# Editing a nanobody against an iron-dependent transcriptional regulator

The target is an iron-dependent transcriptional regulator from Eubacteriales.

Target sequence: MKIHASGEDYLEAVLMLQKEKGMVRSVDVARRLEVSKPSVCHAVATLRDGGFLTMDSDYFLHLTDVGREVAERTYEKHCFFTEMLIEAGVDQETAEADACRMEHAISEDSFQHLKVKHQG

Starting nanobody, numbered sequentially along its chain: EVKLVESGGGLVQPGGSLRLSCAASGFTGDFYFEGWYRQTPGKQRDLVADIGSEGFIKYGDSVKGRFTISRDNTKNTVYLQMNSLKPEDTAVYYCARRDLGFRRRKDYWGQGTQVTVSS

A model of the two together, with the target as the first chain:
């Protein structure tokens, strides 16, 4: 299954919530992304079917290897673009929103070139 | 328990230099800005300098070119090198950390260290 930008947002949210509190359920994701329970249930089902997530018998969500790779790459781009925009003078709320759009639009090759230039 | 501990403040003559340190402990986030704000009586805290977890840096306009922020990740310590100090730089300097975790944000503050620039 091909993953779209909204699916990347969900996988990133699962990753972030795991980092913050360890164990993640659909309700945590709904709260974090400020989306409805039906929307989260649909997205989780789709991501499970695609092989990006699993759900255990206690209803905790787990990233698969493929899901984790997607989530980590999305998170890295998010952090980079948010900081870049804030440094450039963009207010934090706007920077966060713009970074969320940018992280899905950029190719991996372009992103890596930007990182090297920033670090170099 | 999270903690920010400032040091390095003091009295200095105009044109002098000071180096502030902020040691951070107990923090687990990997997406944040960490840096310095300053406050004079009756005013709000103003940004002096921030350094982000990805290395992006922002300075307040009045300190650009005079102050330099840096971070030592092995010591979890942020430094502020303050050169060419002016009487207008007199303030309480607060170390601050803004955790930027996805959709959760929290600010942490140190106790503050006094910097006084006078002849």
């Amino acid at each position: 299954m091909k993953i779209h930008a909204s699916g990347e947002d969900y996988l990133e949210a699962v990753l972030m919530l795991q980092k913050e509190k360890g164990m993640v359920r659909s309700v945590d994701v709904a709260r974090r992304l400020e989306v409805s329970k039906p929307s989260v249930c649909h997205a989780v089902a789709t991501l499970r079917d695609g092989g990006f997530l699993t759900m255990d018998s206690d209803y905790f969500l787990h990233l698969t290897d493929v899901g984790r790779e997607v989530a980590e790459r999305t998170y890295e781009k998010h952090c980079f673009f948010t900081e870049m925009l804030i440094e450039a003078g963009v207010d934090q709320e706007t920077a966060e929103a713009d970074a969320c759009r940018m992280e899905h639009a950029i190719s991996e090759d372009s992103f890596q070139h930007l990182k090297v230039k920033h670090q170099g | 328990e999270v903690k920010l501990v400032e040091s390095g403040g003091g009295l200095v003559q105009p044109g002098g230099s000071l180096r502030l340190s902020c040691a951070a402990s107990g923090f687990t986030g990997d997406f944040y800005f960490e840096g310095w704000y300053r406050q004079t009586p009756g005013k709000q805290r103003d940004l002096v300098a921030d350094i982000g977890s990805e290395g992006f840096i922002k300075y307040g306009d009045s300190v650009k070119g005079r102050f330099t922020i840096s971070r030592d990740n092995t010591k979890n310590t942020v430094y502020l090198q303050m050169n060419s100090l002016k009487p207008e730089d007199t303030a309480v300097y607060y170390c601050a950390r803004r955790d930027l975790g996805f959709r959760r944000r929290k600010d942490y503050w140190g106790q503050g260290t006094q910097v006084t620039v006078s002849s």

All structures and binding changes here are computed predictions, not measurements.

## Step 1

Q: What does F31W, in the binder's CDR1, do?

A: It gives a large predicted loss. F31 rests against target H78, C79 and T82, whereas the variant has no reliable placement. Tryptophan may be too bulky for this helical surface. The starting design remains the reference, the best so far.

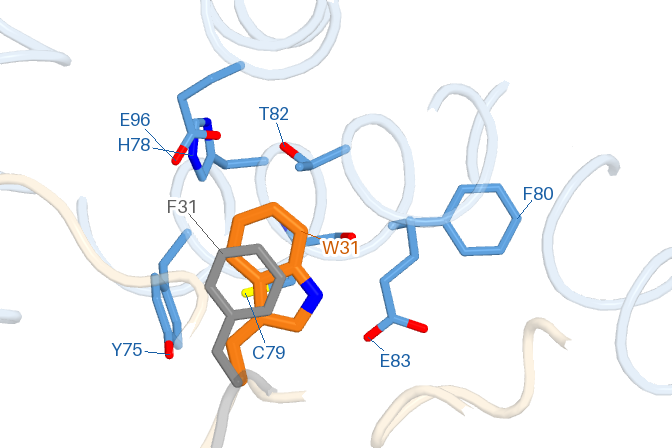
F31W laid onto the earlier pose near target H78, C79 and T82, with the old side chain gray, the new one orange and target residues blue. Throughout, dashed lines are the polar contacts of just the one model drawn; the text goes by what most predictions agree on, which may be fewer bonds.

## Step 2

Q: How does Y32L/G55L, spanning CDR1 and CDR2, fare?

A: It is a poorer predicted binder. Y32 and G55 only graze target E83, with G55 also near target H118. Such light contacts do not explain the loss, and the variant's position is uncertain. Neither edit is kept.

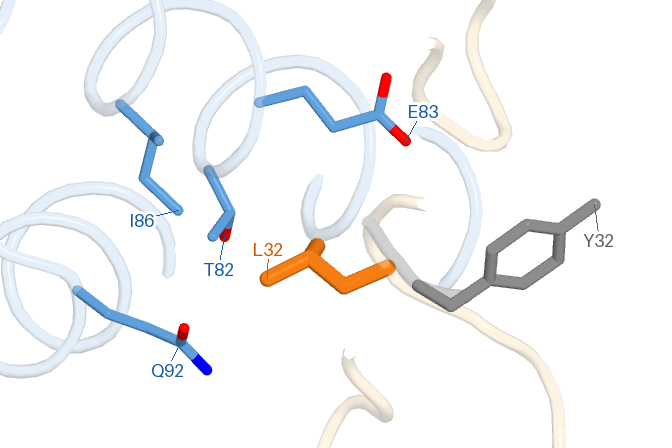
Y32L near target T82, E83 and I86.

## Step 3

Q: What follows from K58P/R98S, in CDR2 and CDR3?

A: A large predicted loss, so the reference stands. K58 lies lightly against target I86 and G89, and R98 hydrogen-bonds to target Q92. The variant cannot be placed with confidence. Proline may distort the backbone, or serine may fall short of the glutamine.

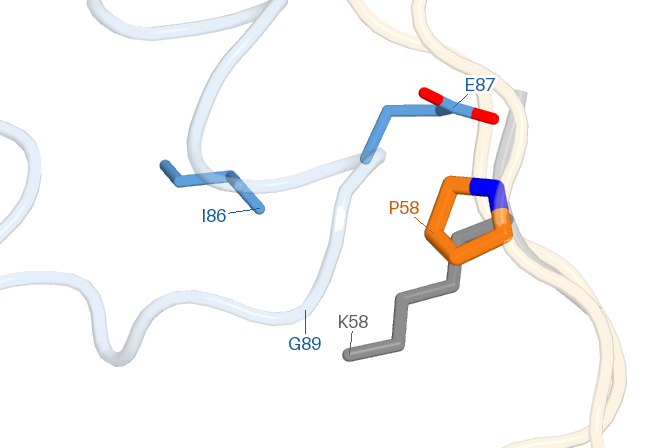
K58P laid onto the earlier pose beside target I86, E87 and G89.

## Step 4

Q: What about F33Y/R105K, in CDR1 and CDR3?

A: The pair makes a poorer predicted binder and is dropped. F33 contacts target E83 and I86, while R105 meets target Q92 and forms a salt bridge with target E96. With no dependable pose for the variant, either edit could be responsible.

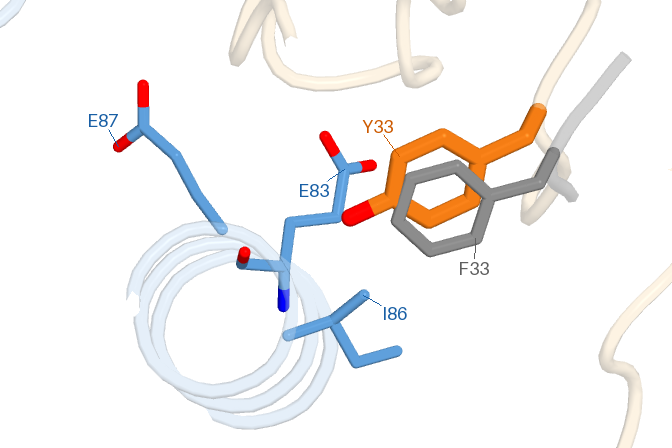
F33Y beside target E83, I86 and E87.

## Step 5

Q: What happens with E54L, in CDR2?

A: It makes a better predicted binder. E54 lies against target C79 and E83, putting two negative charges together. Leucine keeps those contacts and the backbone hydrogen bonds to target E83 and H118, and also reaches target F80. Less repulsion and more nonpolar packing probably both help. E54L enters the reference.

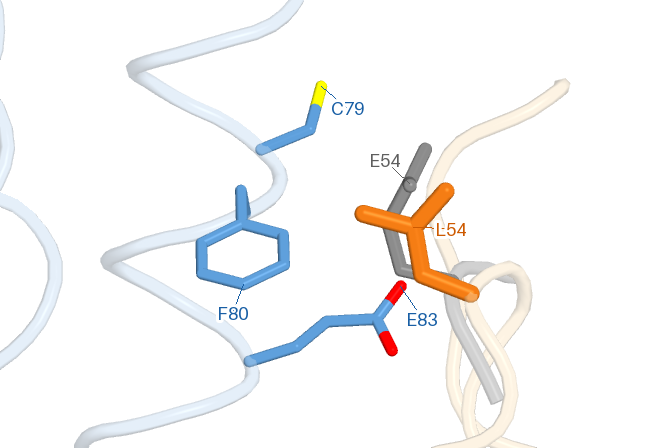
E54L among target C79, F80 and E83.

## Step 6

Q: How does F102Q/R105K, both in CDR3, compare?

A: It brings a predicted gain, and both edits are carried forward. F102's packing against target M16 and R32 gives way to a faint touch on target E20, and position 105 loses contact with target Q92. Meanwhile binder G101 gains a backbone hydrogen bond to target R32. The loop may settle more favorably, though neither edit can be credited alone.

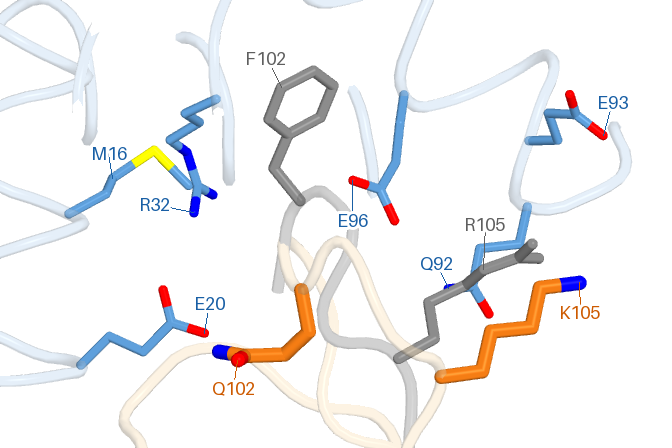
F102Q/R105K with target M16, E20, R32 and Q92.

## Step 7

Q: Where does F33Y/Q102Y, in CDR1 and CDR3, lead?

A: To a large predicted loss, leaving the reference unchanged. Y33 retains the packing against target E83 and I86 and hydrogen-bonds to the former's backbone. Y102 reaches target R32, L33 and C100, but binder G101 loses its bond to target R32. The added contacts may come at the cost of displacing CDR3.

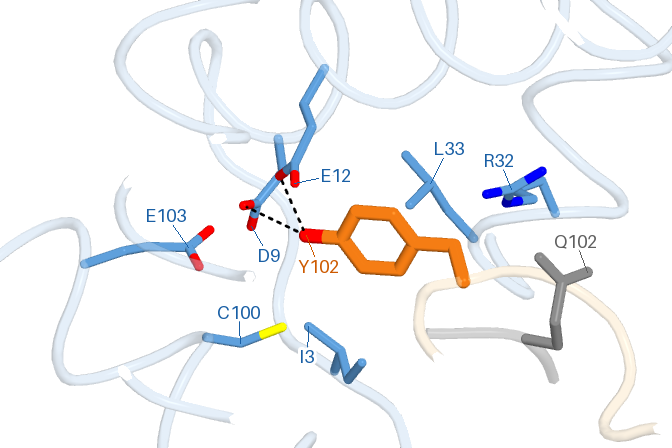
Q102Y near target R32, L33 and C100, with the old binder laid onto the new pose.

## Step 8

Q: What does F33K do in CDR1?

A: It makes a much poorer predicted binder and is discarded. The ring that lies against target E83 and I86 is gone, and no convincing pose emerges. Despite the acidic residues nearby, this position seems to prefer a nonpolar side chain to a positive charge.

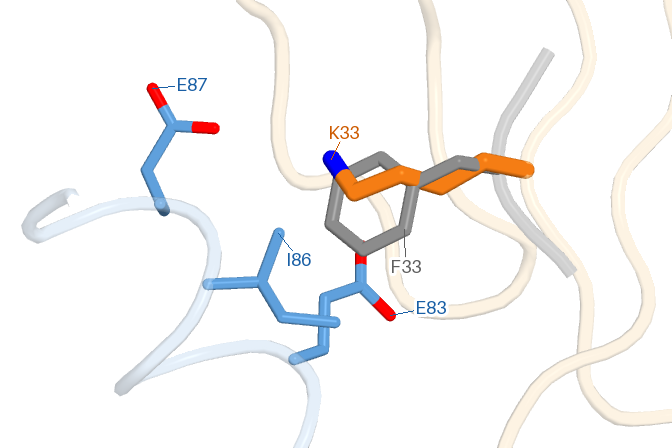
F33K beside target E83, I86 and E87.

## Step 9

Q: And S53L, in CDR2?

A: The predicted loss is large, so serine stays. S53 hydrogen-bonds to target E83 through both backbone and side chain. Leucine lacks the hydroxyl and may crowd this close approach, which could explain why the variant has no clear placement.

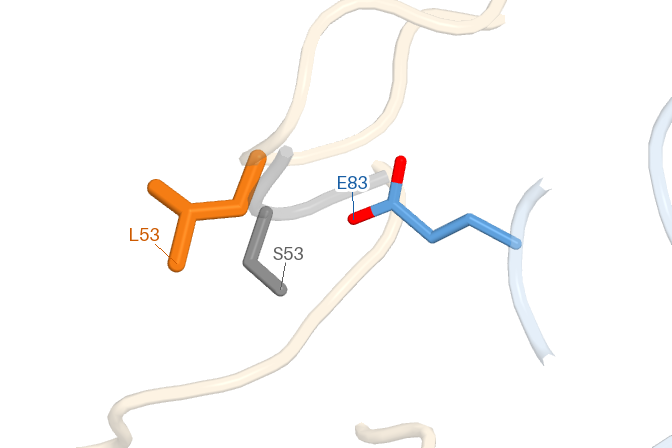
S53L next to target E83.

## Step 10

Q: What comes of L100I/G101N, in CDR3?

A: A much poorer predicted binder, which is set aside. L100 contacts target I86 and Q92, whereas isoleucine meets target E96. G101's backbone bonds to target R32 and E96 give way to glancing contacts, and binder I57 loses its backbone bond to target E87. Branching near the backbone or losing glycine's flexibility may reshape the loop.

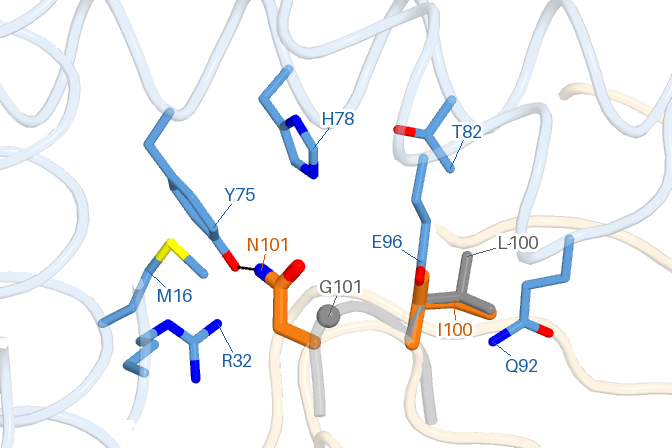
L100I/G101N with target R32, Q92 and E96.

## Step 11

Q: How does G29Y/F33L, both in CDR1, turn out?

A: It yields a predicted gain and becomes the reference. Y29 brushes target Y75, where glycine has no steady contact, and position 33 shifts from target E83 and I86 to E87. Binder G55 and F56 gain backbone hydrogen bonds to target E83. These may outweigh binder D30's lost bonds to target K19 and Y75, and binder D50's approach to the like-charged target E87. Each edit's share is unknown.

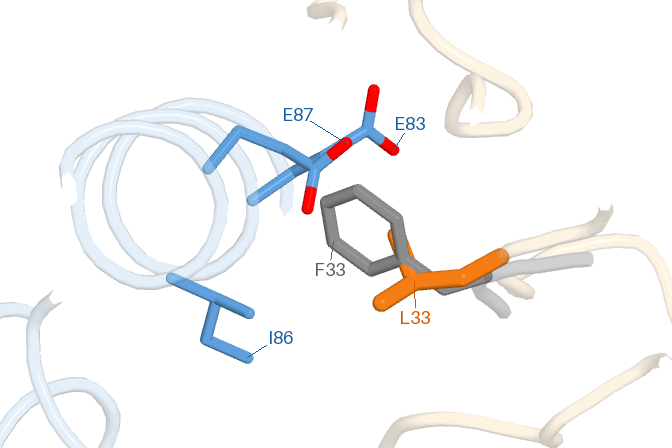
F33L beside target E83, I86 and E87.

## Step 12

Q: What is the effect of L54S, in CDR2?

A: A large predicted loss, so leucine is retained. L54 nestles against target C79, F80 and E83, while the serine variant finds no trustworthy pose. Serine is also uncharged, which suggests that this site needs nonpolar bulk beyond mere relief from repulsion.

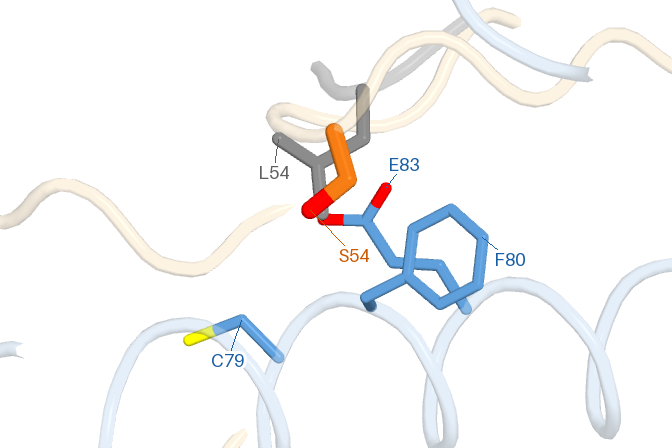
L54S among target C79, F80 and E83.

## Step 13

Q: What does Q102Y, in CDR3, do alone?

A: Predicted binding is about unchanged, and the reference keeps glutamine. Q102 now only skims target E96, while tyrosine leans on target R32 and hydrogen-bonds to its backbone. This tolerance hints that F33Y drives the loss in step 7, although the surrounding sequence differs.

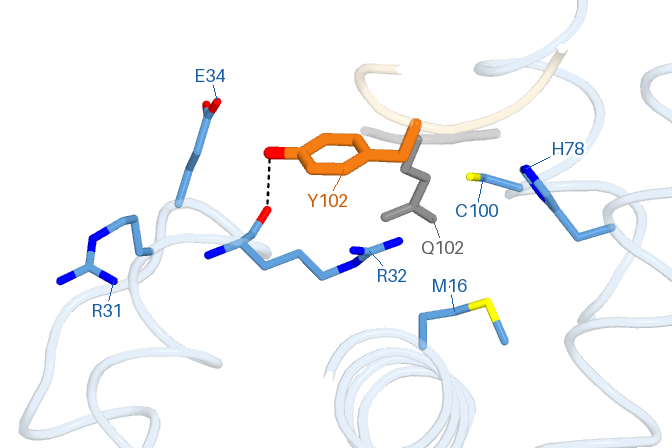
Q102Y near target R31, R32 and E34.

## Step 14

Q: How does L33N/R103D, in CDR1 and CDR3, fare?

A: It is a far poorer predicted binder and is not kept. N33 replaces packing against target E87 with a hydrogen bond. D103 turns repulsion from target R32 into a salt bridge, but sits near the negative target E20. Either the new repulsion or the lost nonpolar contact could be the cause.

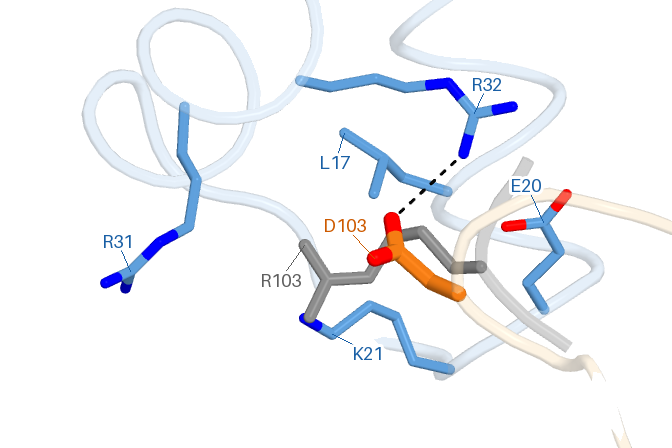
R103D with target E20, K21 and R32.

## Step 15

Q: What about I51V, in CDR2?

A: There is no clear predicted gain or loss, and isoleucine stays. Both residues make only marginal contact with target E87, so one carbon fewer probably matters little.

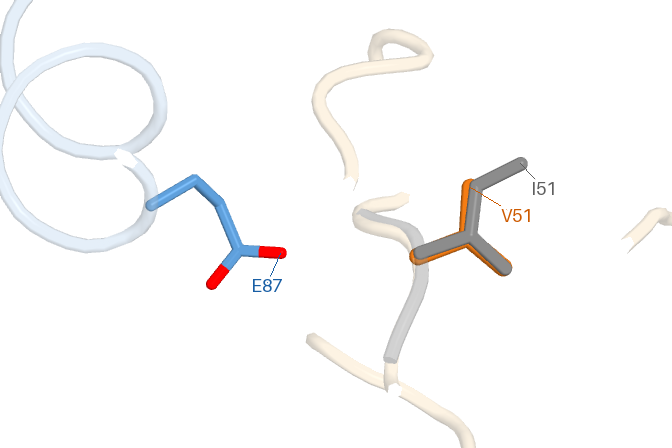
I51V near target E87.

## Step 16

Q: What happens with F31V, in CDR1?

A: The result is a large predicted loss, and the reference holds. F31 spans target C79 and T82, but valine reaches only the cysteine. Together with F31W, this suggests a site sized for phenylalanine.

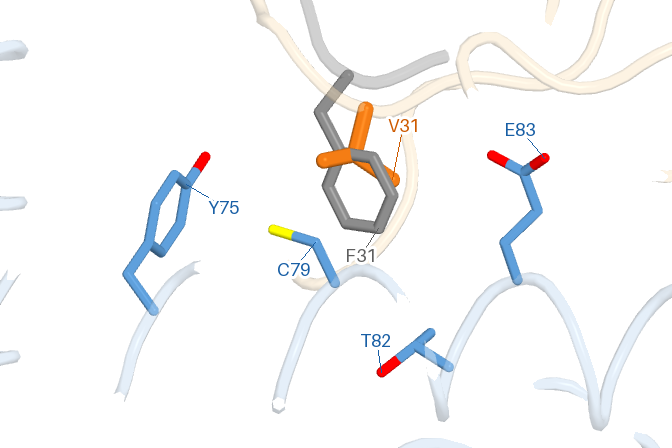
F31V beside target C79 and T82.

## What the predictions favor

The best design carries G29Y/F33L/E54L/F102Q/R105K. It is a much better predicted binder than the start, with a moderately confident modelled interface.

Final sequence: EVKLVESGGGLVQPGGSLRLSCAASGFTYDFYLEGWYRQTPGKQRDLVADIGSLGFIKYGDSVKGRFTISRDNTKNTVYLQMNSLKPEDTAVYYCARRDLGQRRKKDYWGQGTQVTVSS

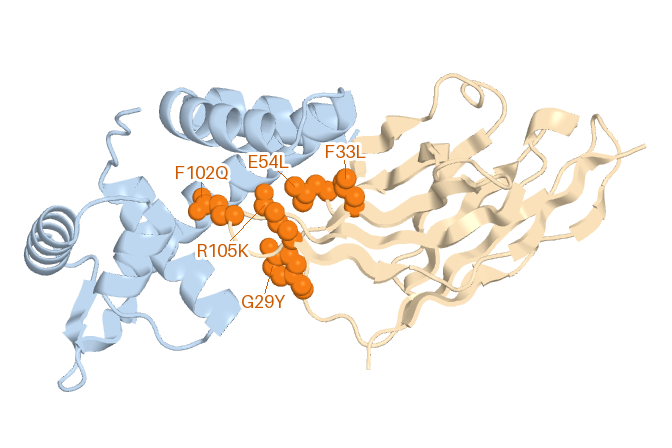
The whole final complex, with the target pale blue, the binder pale orange and side chains that differ from the start as orange spheres.

The predictions favor a binder that covers the target helix from C79 to E87. Binder L54 and F56 supply nonpolar bulk around target F80, while the backbone of binder residues 53 to 56 hydrogen-bonds to target E83. Binder K58 adds bonds to target I86 and E87. In CDR3, L100 contacts target I86, and R103 lies against target E20 and R32.

On the binder, the preferred side chains are phenylalanine at 31, small serine at 53, leucine at 54 and, apparently, a nonpolar residue at 33. Positions 51 and 102 tolerate some change. The predictions disfavor resizing F31, adding bulk at 53, and polar or charged residues at 33 or 54. Paired edits also advise caution with proline at 58 and with replacing G55, L100 or G101.